Editing a minibinder against a DUF424 protein

The starting design is a 70-residue minibinder, and its target is a DUF424 domain-containing protein from Candidatus Woesearchaeota. All structures and outcomes here are computational predictions of the interface, and none has been measured by experiment.

Target sequence: MIAKQHKTENGTVLAVVDEKLAGKKFEEGRLQLDLSADFYNGEKVSEEELLQLMKSAYIINITGKKSVEIAIRNNFIEKDAIIVIAGIPHAQCVILRSESFYTRRL

Starting binder: MRLVFELGGVEVILEKREDTDEWLFYYEDDDGEFYAVISTEDVKIIAIAFGQPIEREYKEEIKELLKELQ

Structure prediction before any mutation:
Amino acid sequence: MIAKQHKTENGTVLAVVDEKLAGKKFEEGRLQLDLSADFYNGEKVSEEELLQLMKSAYIINITGKKSVEIAIRNNFIEKDAIIVIAGIPHAQCVILRSESFYTRRL
Amino acid sequence: MRLVFELGGVEVILEKREDTDEWLFYYEDDDGEFYAVISTEDVKIIAIAFGQPIEREYKEEIKELLKELQ
């Protein structure tokens, strides 16, 4: 997998893409998926490395069958959050962490 | 300025505080309300993340947003 950490004051925004898809563009109907964008232009990581990066992230943007399956299997995303573009699974999610965010009971 | 994104059935709100470089990142789910204070630079990163993949109209909105944040 290819992963890029975007550091923010409250944690990281993690971009993940399958190696086979990196640098490619896809369009289907009104939707486009531009995996050549600098947002995805990260480094090759193992599954173990990816899981560590996901634990640090509060926003995950993830594309590709392999990467999405790893995230589902490890409970970082749910199947209901997945959309399919040109046959390619994609998901975005927010993962809240007590260290980085404040919570308020209503 | 206030931005609203929908992620996996959840609404995320980014709201700029006037006269500062601080934004409220706000998110609500079944467990309650969550928020953080973030910078304009963080908002740029988040807006790019939420704009991929998206309808072509949203891509133009993200471009306009990034110009305004300059």

The binder's fourth strand pairs with the target, joining Glu33 and Tyr35 to target Arg104 and Tyr102 through backbone hydrogen bonds. Its first helix lays Ile45, Ile46, Ala49 and Phe50 against a largely nonpolar target surface that includes Val13, Phe39, Tyr58 and Ile59. Its fifth strand pairs with target Gln32, and nearby binder side chains form salt bridges with target Glu27, Arg30 and Asp34.

Each candidate carries edits to the parent sequence, the best binder so far, and is compared with it.

1. Problem: How do Tyr27→Phe, Phe34→Gln, Ile46→Arg and Phe50→Met fare together? Solution: The candidate scores below the parent sequence, and no reliable pose emerges. All four original residues touch nonpolar target side chains, with positions 46 and 50 both on Ile59. Bringing polar glutamine and charged arginine to such surfaces may be costly, but no single edit can be blamed.

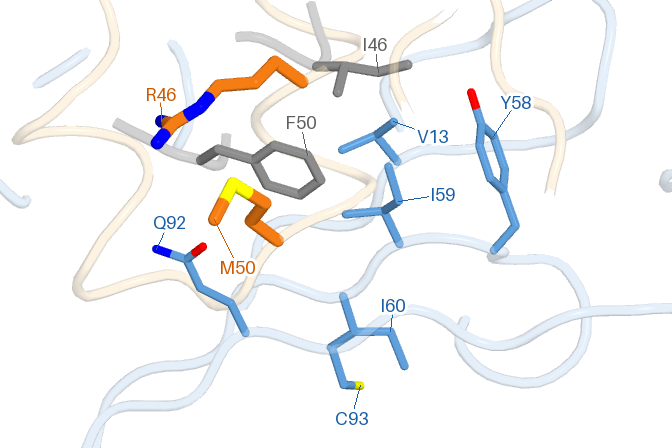
Ile46→Arg and Phe50→Met overlaid on the parent pose near target Tyr58 and Ile59, with old side chains gray, new ones orange and target residues blue. In every panel, a dashed line is a polar contact in that particular model; only those that persist from model to model count as bonds in the text.

2. Problem: What follows from Glu33→Asp with Phe50→Glu? Solution: The predicted effect is negative, and the binder's placement is uncertain. Glu33, on the fourth strand, pairs with target Arg104 and leans on Leu106; aspartate has less reach. Glutamate at 50 would put a charge against target Ile59, another possible cost.

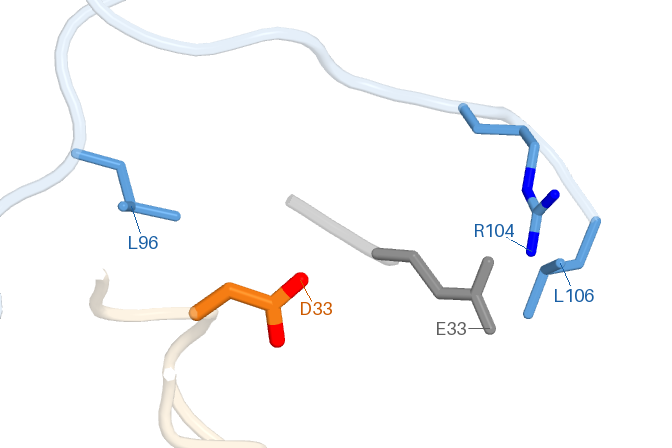
Glu33→Asp overlaid on the parent pose, with target Arg104 and Leu106.

3. Problem: What does Ile38→Met do alone? Solution: It is favored by the calculation and carried forward. At the end of the fourth strand, isoleucine only grazes target Asn10, whereas methionine rests against Asn10, Tyr58 and Phe101. Its longer, flexible chain apparently reaches these rings, outweighing some lost packing by binder Phe25 and a lost backbone hydrogen bond from binder Val37.

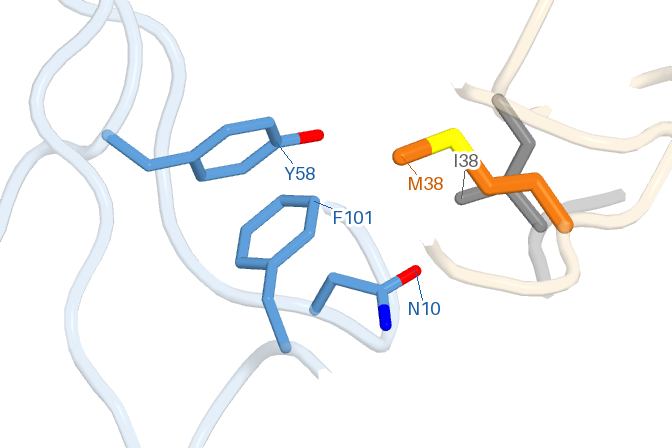
Ile38→Met with target Asn10, Tyr58 and Phe101.

4. Problem: How does the calculation treat Asp42→Glu, Pro53→Ala and Lys59→Glu? Solution: It strongly disfavors them and finds no dependable pose. In the parent, Asp42 hydrogen-bonds to the backbone of target Glu9, Pro53 touches target Leu33 and His90, and Lys59 forms a salt bridge with target Asp34. Reversing that last charge could turn attraction into repulsion, though all three contacts are at stake.

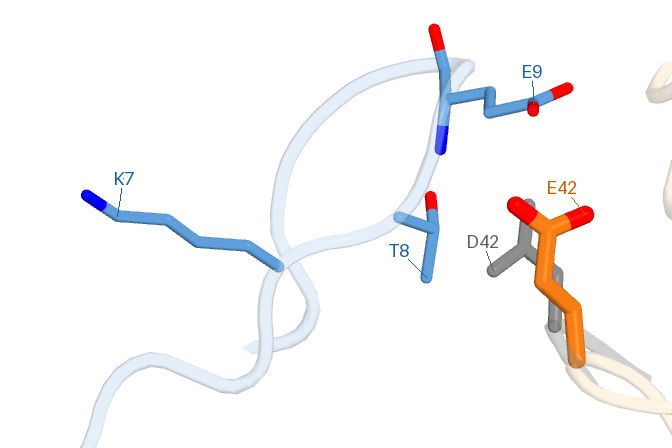
Asp42→Glu overlaid on the parent pose, with target Thr8 and Glu9.

5. Problem: What happens with Asp42→Arg? Solution: This candidate scores far below the parent, with no trustworthy placement. Asp42, in the first helix, lies near the like charge of target Glu9, so a positive residue looks attractive. Yet aspartate also fits against target Thr8 and bonds to the Glu9 backbone, and that compact fit seems to matter more.

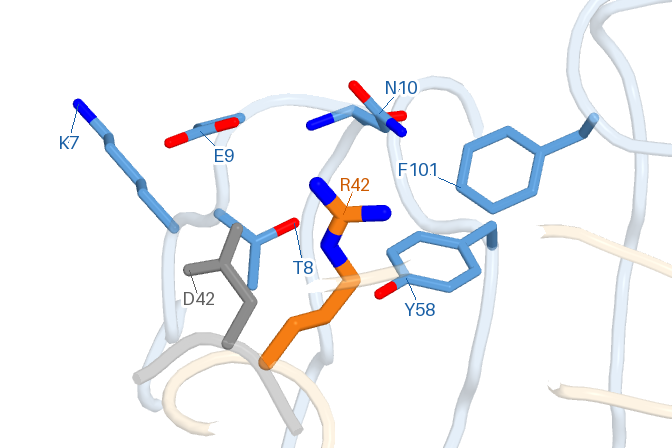
Asp42→Arg with target Thr8, Glu9 and Asn10.

6. Problem: Where do Glu33→Leu, Ala49→Gly and Phe50→Tyr lead? Solution: The predicted effect is strongly negative, and the pose is unresolved. Leucine removes a negative charge beside target Arg104. Glycine gives up the methyl group on target Phe39 and may loosen the helix, while tyrosine brings a hydroxyl toward target Ile59 and Val94. Any of these could contribute.

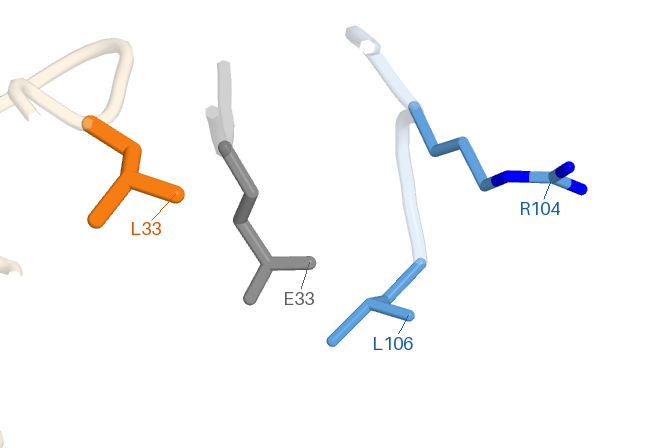
Glu33→Leu overlaid on the parent pose, with target Arg104 and Leu106.

7. Problem: What comes of Ala49→Ser and Gln52→Ser in the first helix? Solution: The pair scores above the parent and is kept. Ser49 retains alanine's contact with target Phe39 and adds side-chain hydrogen bonds to Asn61 and Gln92. Position 52 trades a backbone bond to target Asn61 for one to His90, and its hydroxyl bonds to Tyr40. Small polar residues appear to suit this patch, although the two edits cannot be separated.

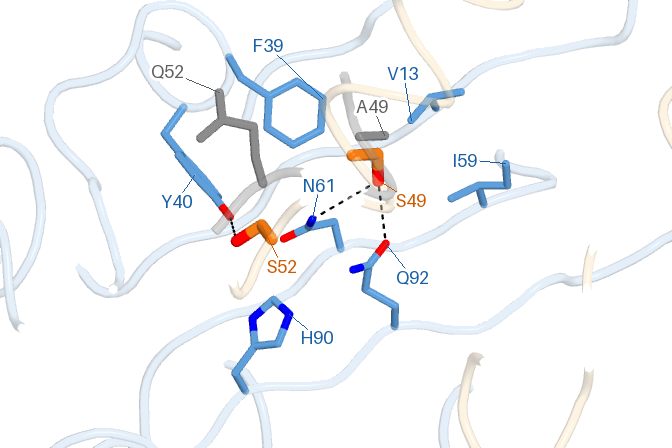
Ala49→Ser and Gln52→Ser with target Phe39, Tyr40, Asn61 and Gln92.

8. Problem: How do Asp31→Tyr, Phe34→Val and Pro53→Ala compare? Solution: The predicted effect is positive, and all three enter the parent sequence. Where Asp31 makes a backbone bond to target Arg105, Tyr31 lies against that residue and pairs with the Leu106 backbone. Val34 keeps target Leu96 and swaps Thr103 for Phe101; Ala53 keeps target His90 but loses Ile85. Binder Gly8 and Ser52 gain backbone bonds to target Gln92 and Asp34, so fuller backbone pairing may explain the gain.

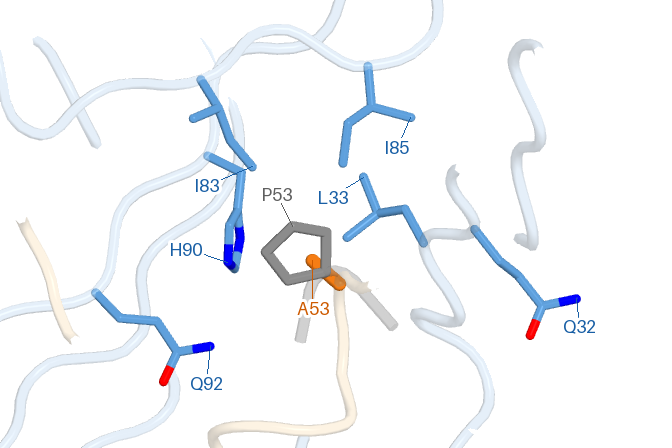
Pro53→Ala with target Ile85 and His90.

9. Problem: What is the effect of Ile46→Leu with Glu57→Asp? Solution: The candidate is disfavored. Leucine still touches target Ile59, but the shorter Asp57, in the second helix, loses the salt bridge to target Arg30. Binder Met38 also leaves target Tyr58, and binder Gly8 loses its bond to target Gln92. Even conservative edits can evidently disturb reach and fit.

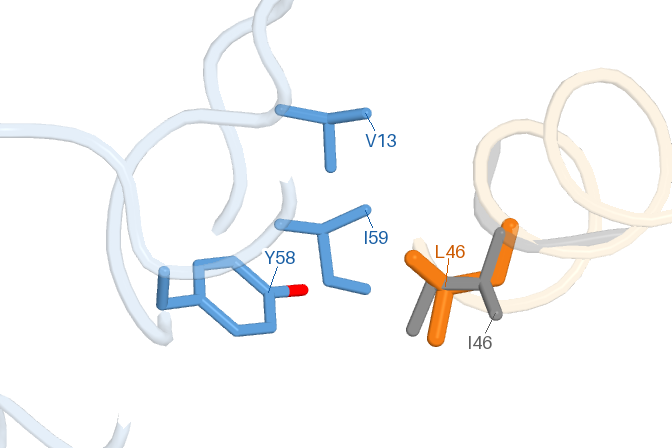
Ile46→Leu with target Val13, Tyr58 and Ile59.

10. Problem: How do Tyr31→Asp, Glu33→Trp, Tyr35→Ile and Ser49→Ile perform? Solution: They score far below the parent and yield no credible pose. The first three alter residues that meet the target's Tyr102 to Leu106 stretch, and tryptophan cannot keep the salt bridge to Arg104. Isoleucine at 49 lacks the hydroxyl that bonds to target Asn61 and Gln92, and may crowd them.

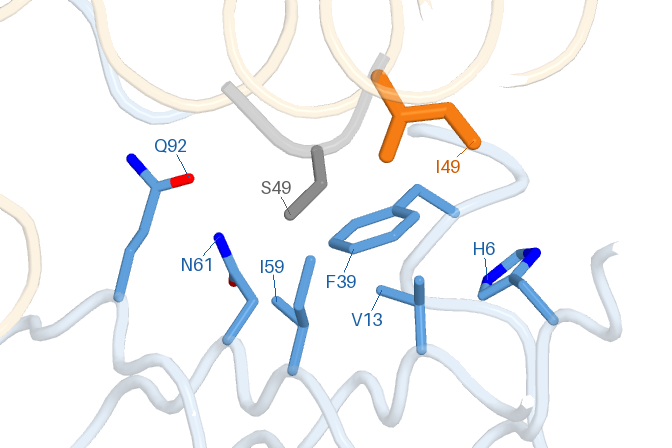
Ser49→Ile with target Phe39, Asn61 and Gln92.

11. Problem: What results from Val10→Ile, Gly32→Gln and Glu60→Lys? Solution: The calculation favors this candidate, which becomes the parent. Glycine only brushes target residues 104 to 106, while the binder's new Gln32 hydrogen-bonds to the backbone of target Val94, a plausible source of gain. Position 10 gives up packing on Val94, and position 60 has no lasting target contact either way. Binder Leu7 moves from target Ile59 and Gln92 to Leu31 and Ile83, and binder Tyr27 gains target Cys93.

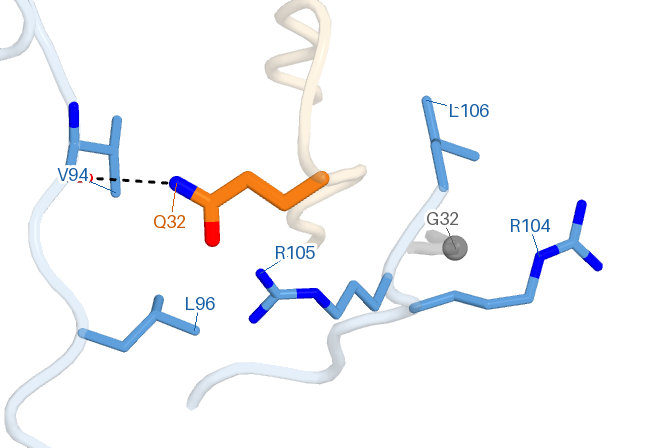
Gly32→Gln, with the old binder overlaid on the new pose, near target Val94 and Arg104.

12. Problem: What do Glu33→Asp, Tyr35→Met, Ile54→Gln and Glu55→Ala bring? Solution: The predicted effect is large and negative. The pose shifts, and positions 33 and 35 lose their backbone pairing with target Arg104 and Tyr102, with Met35 touching Leu96 instead. Salt bridges to target Arg104 and Arg30 disappear, although Gln54 still pairs with target Gln32. The unpaired fourth strand is a likely cause.

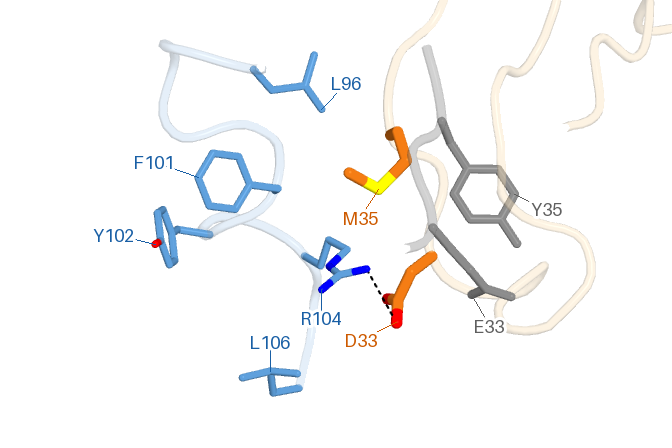
Tyr35→Met and Glu33→Asp with target Leu96, Tyr102 and Arg104.

13. Problem: How does Ala36→Gly with Asp42→Glu fare? Solution: It scores far below the parent. Glycine, on the fourth strand, loses most of alanine's contact with target Phe101. Glu42 hydrogen-bonds to target Thr8, Asn10 and Tyr58 but abandons the Glu9 backbone, and binder Leu7 and Tyr27 lose target Leu31, Ile83 and Cys93. Added hydrogen bonds need not mean a better overall fit.

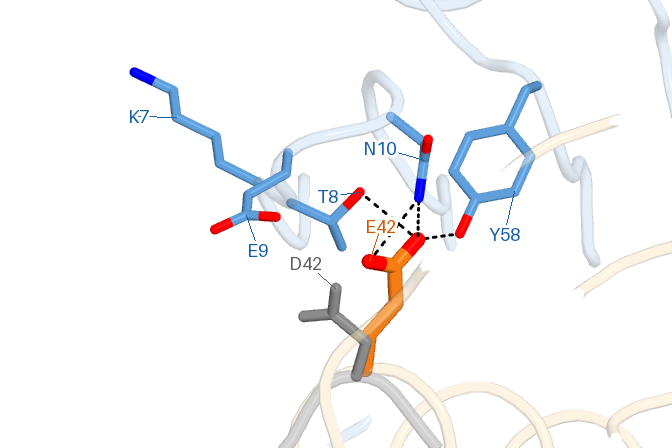
Asp42→Glu with target Thr8, Glu9, Asn10 and Tyr58.

14. Problem: What follows from Tyr27→His, Asp29→Glu, Ile45→Leu and Glu55→Arg? Solution: The set is heavily disfavored, with no settled pose. Asp29 has little target contact, but Tyr27 covers target Cys93 and Val94, and Ile45 fits against target His6, Thr8 and Val13. Besides altering that packing, the edits replace a salt bridge to target Arg30 with a potentially repulsive arginine.

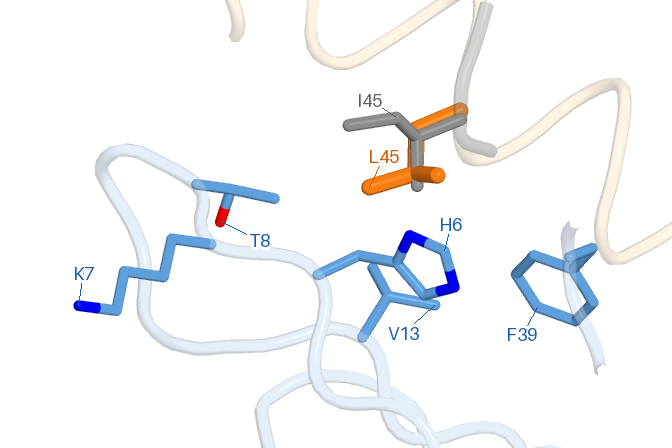
Ile45→Leu with target His6, Thr8 and Val13.

15. Problem: What happens when Ala36→Gly and Asp42→Glu come with Lys59→Leu? Solution: Here the predicted effect is strongly negative. Leucine removes a positive charge near target Lys25, but loses the hydrogen bond to target Gln32 and scarcely reaches it. Gly36 has no steady contact, and Glu42 bonds as in candidate 13, with the same losses at binder Leu7 and Tyr27.

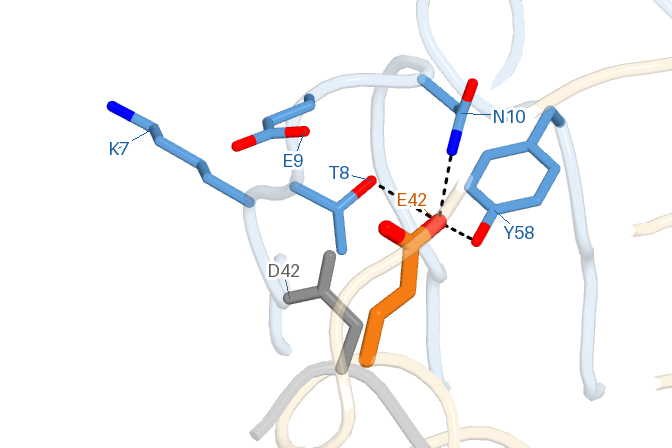
Asp42→Glu with target Thr8, Asn10 and Tyr58.

16. Problem: What does Ile46→Met do alone? Solution: The calculation strongly disfavors it and cannot place the binder with confidence. Ile46 now only skims target Val13, Tyr58 and Ile59, so its contacts do not explain so large a drop. Its branched shape may help seat the first helix.

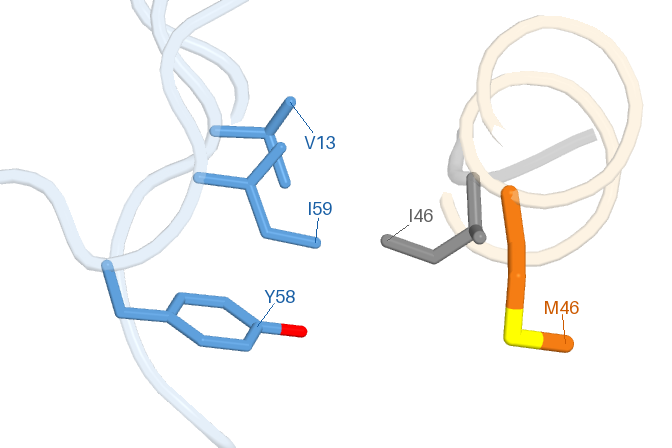
Ile46→Met with target Val13, Tyr58 and Ile59.

17. Problem: How do Glu33→Gln, Ile46→Asn, Arg56→Gly and Lys59→Glu compare? Solution: Together they score far below the parent, leaving the pose undetermined. Glutamine and glycine cannot form the salt bridges to target Arg104 and Glu27. Asparagine brings polarity near target Ile59, and glutamate reverses the charge beside target Gln32. The individual costs are unknown.

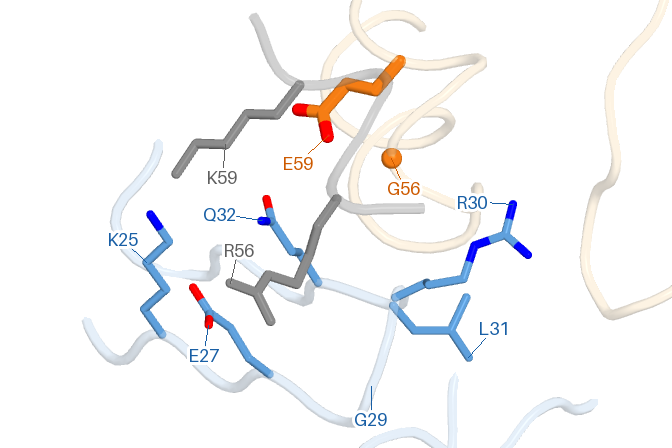
Arg56→Gly and Lys59→Glu with target Lys25, Glu27, Arg30 and Gln32.

18. Problem: What comes of Asp42→Glu, Glu55→Leu and Arg56→Lys? Solution: The predicted effect is negative. Lys56 preserves the salt bridge to target Glu27, though its backbone bonding moves from Arg30 to Gly29. Leu55 loses the salt bridge to target Arg30, and Glu42 again trades the target's Glu9 backbone for Thr8, Asn10 and Tyr58. Either of these last two edits could be responsible.

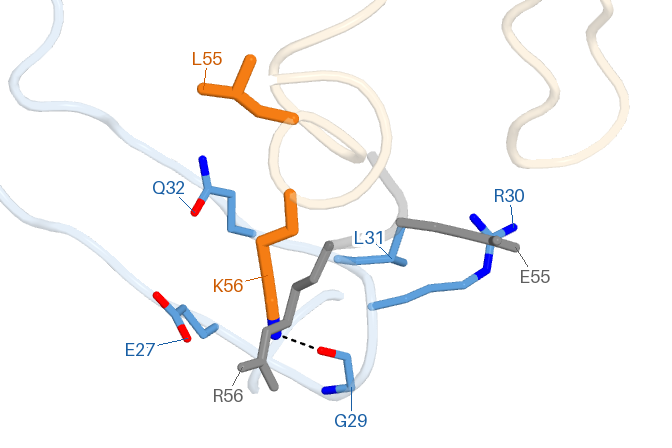
Arg56→Lys and Glu55→Leu with target Glu27, Gly29 and Arg30.

19. Problem: Where do Asp30→Lys, Ala36→Gly, Arg56→Lys and Lys59→Leu lead? Solution: The candidate scores above the parent, and its edits are kept. In a binder loop, Lys30 turns a like-charge encounter with target Asp80 into a salt bridge. Lys56 holds target Glu27 and bonds to the Gly29 and Arg30 backbones, while Leu59 rests on target Gln32 with no charge to repel Lys25. Gly36 hardly reaches target Phe101, but binder Phe25 and Met38 now do. The last three edits also occur in disfavored candidates, all carrying Glu42, which casts suspicion on that glutamate.

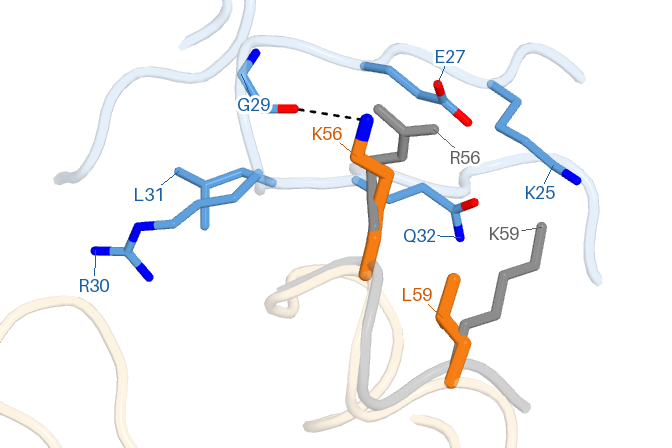
Arg56→Lys and Lys59→Leu with target Lys25, Glu27, Arg30 and Gln32.

Candidate 19 is the best overall, combining its own edits with those of candidates 3, 7, 8 and 11. It scores far above the starting design, and its interface is predicted with confidence.

Final binder: MRLVFELGGIEVILEKREDTDEWLFYYEDKYQEVYGVMSTEDVKIIAISFGSAIEKEYLKEIKELLKELQ

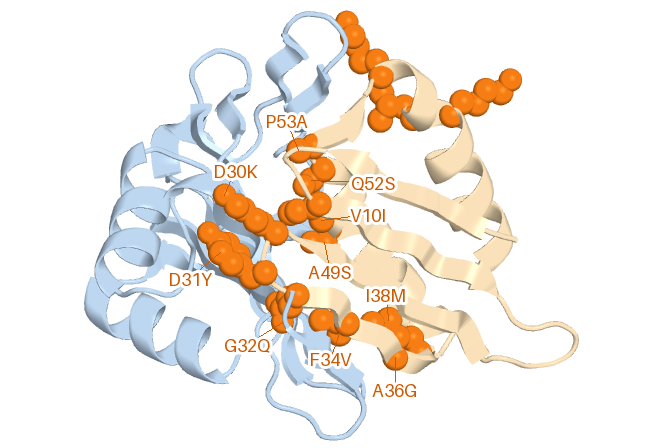
The final complex, with the target pale blue, the binder pale orange and side chains that differ from the start as orange spheres.

The predictions favor a binder that keeps its backbone paired with the target at positions 31, 33, 35, 52 and 54. They favor nonpolar packing from Tyr27 and Val34 around target Val94, from Met38 on target Tyr58 and Phe101, and from Ile45 on target His6 and Val13. Small hydroxyl side chains at 49 and 52 suit target Tyr40, Asn61 and Gln92, while glutamine at 32 reaches the target's Val94 backbone. The favored charges are positive at 30 and 56, facing target Asp80 and Glu27, and negative at 33 and 55, facing target Arg104 and Arg30.

The calculations argue against replacing Asp42 with a longer side chain or Ile46 with any residue tried. Replacements for Glu33, Tyr35, Phe50 and Glu55 also look unpromising, though they appear only alongside other edits. Overall, the predictions favor adding reach and complementary charge while preserving the paired strands and the close fit of the first helix.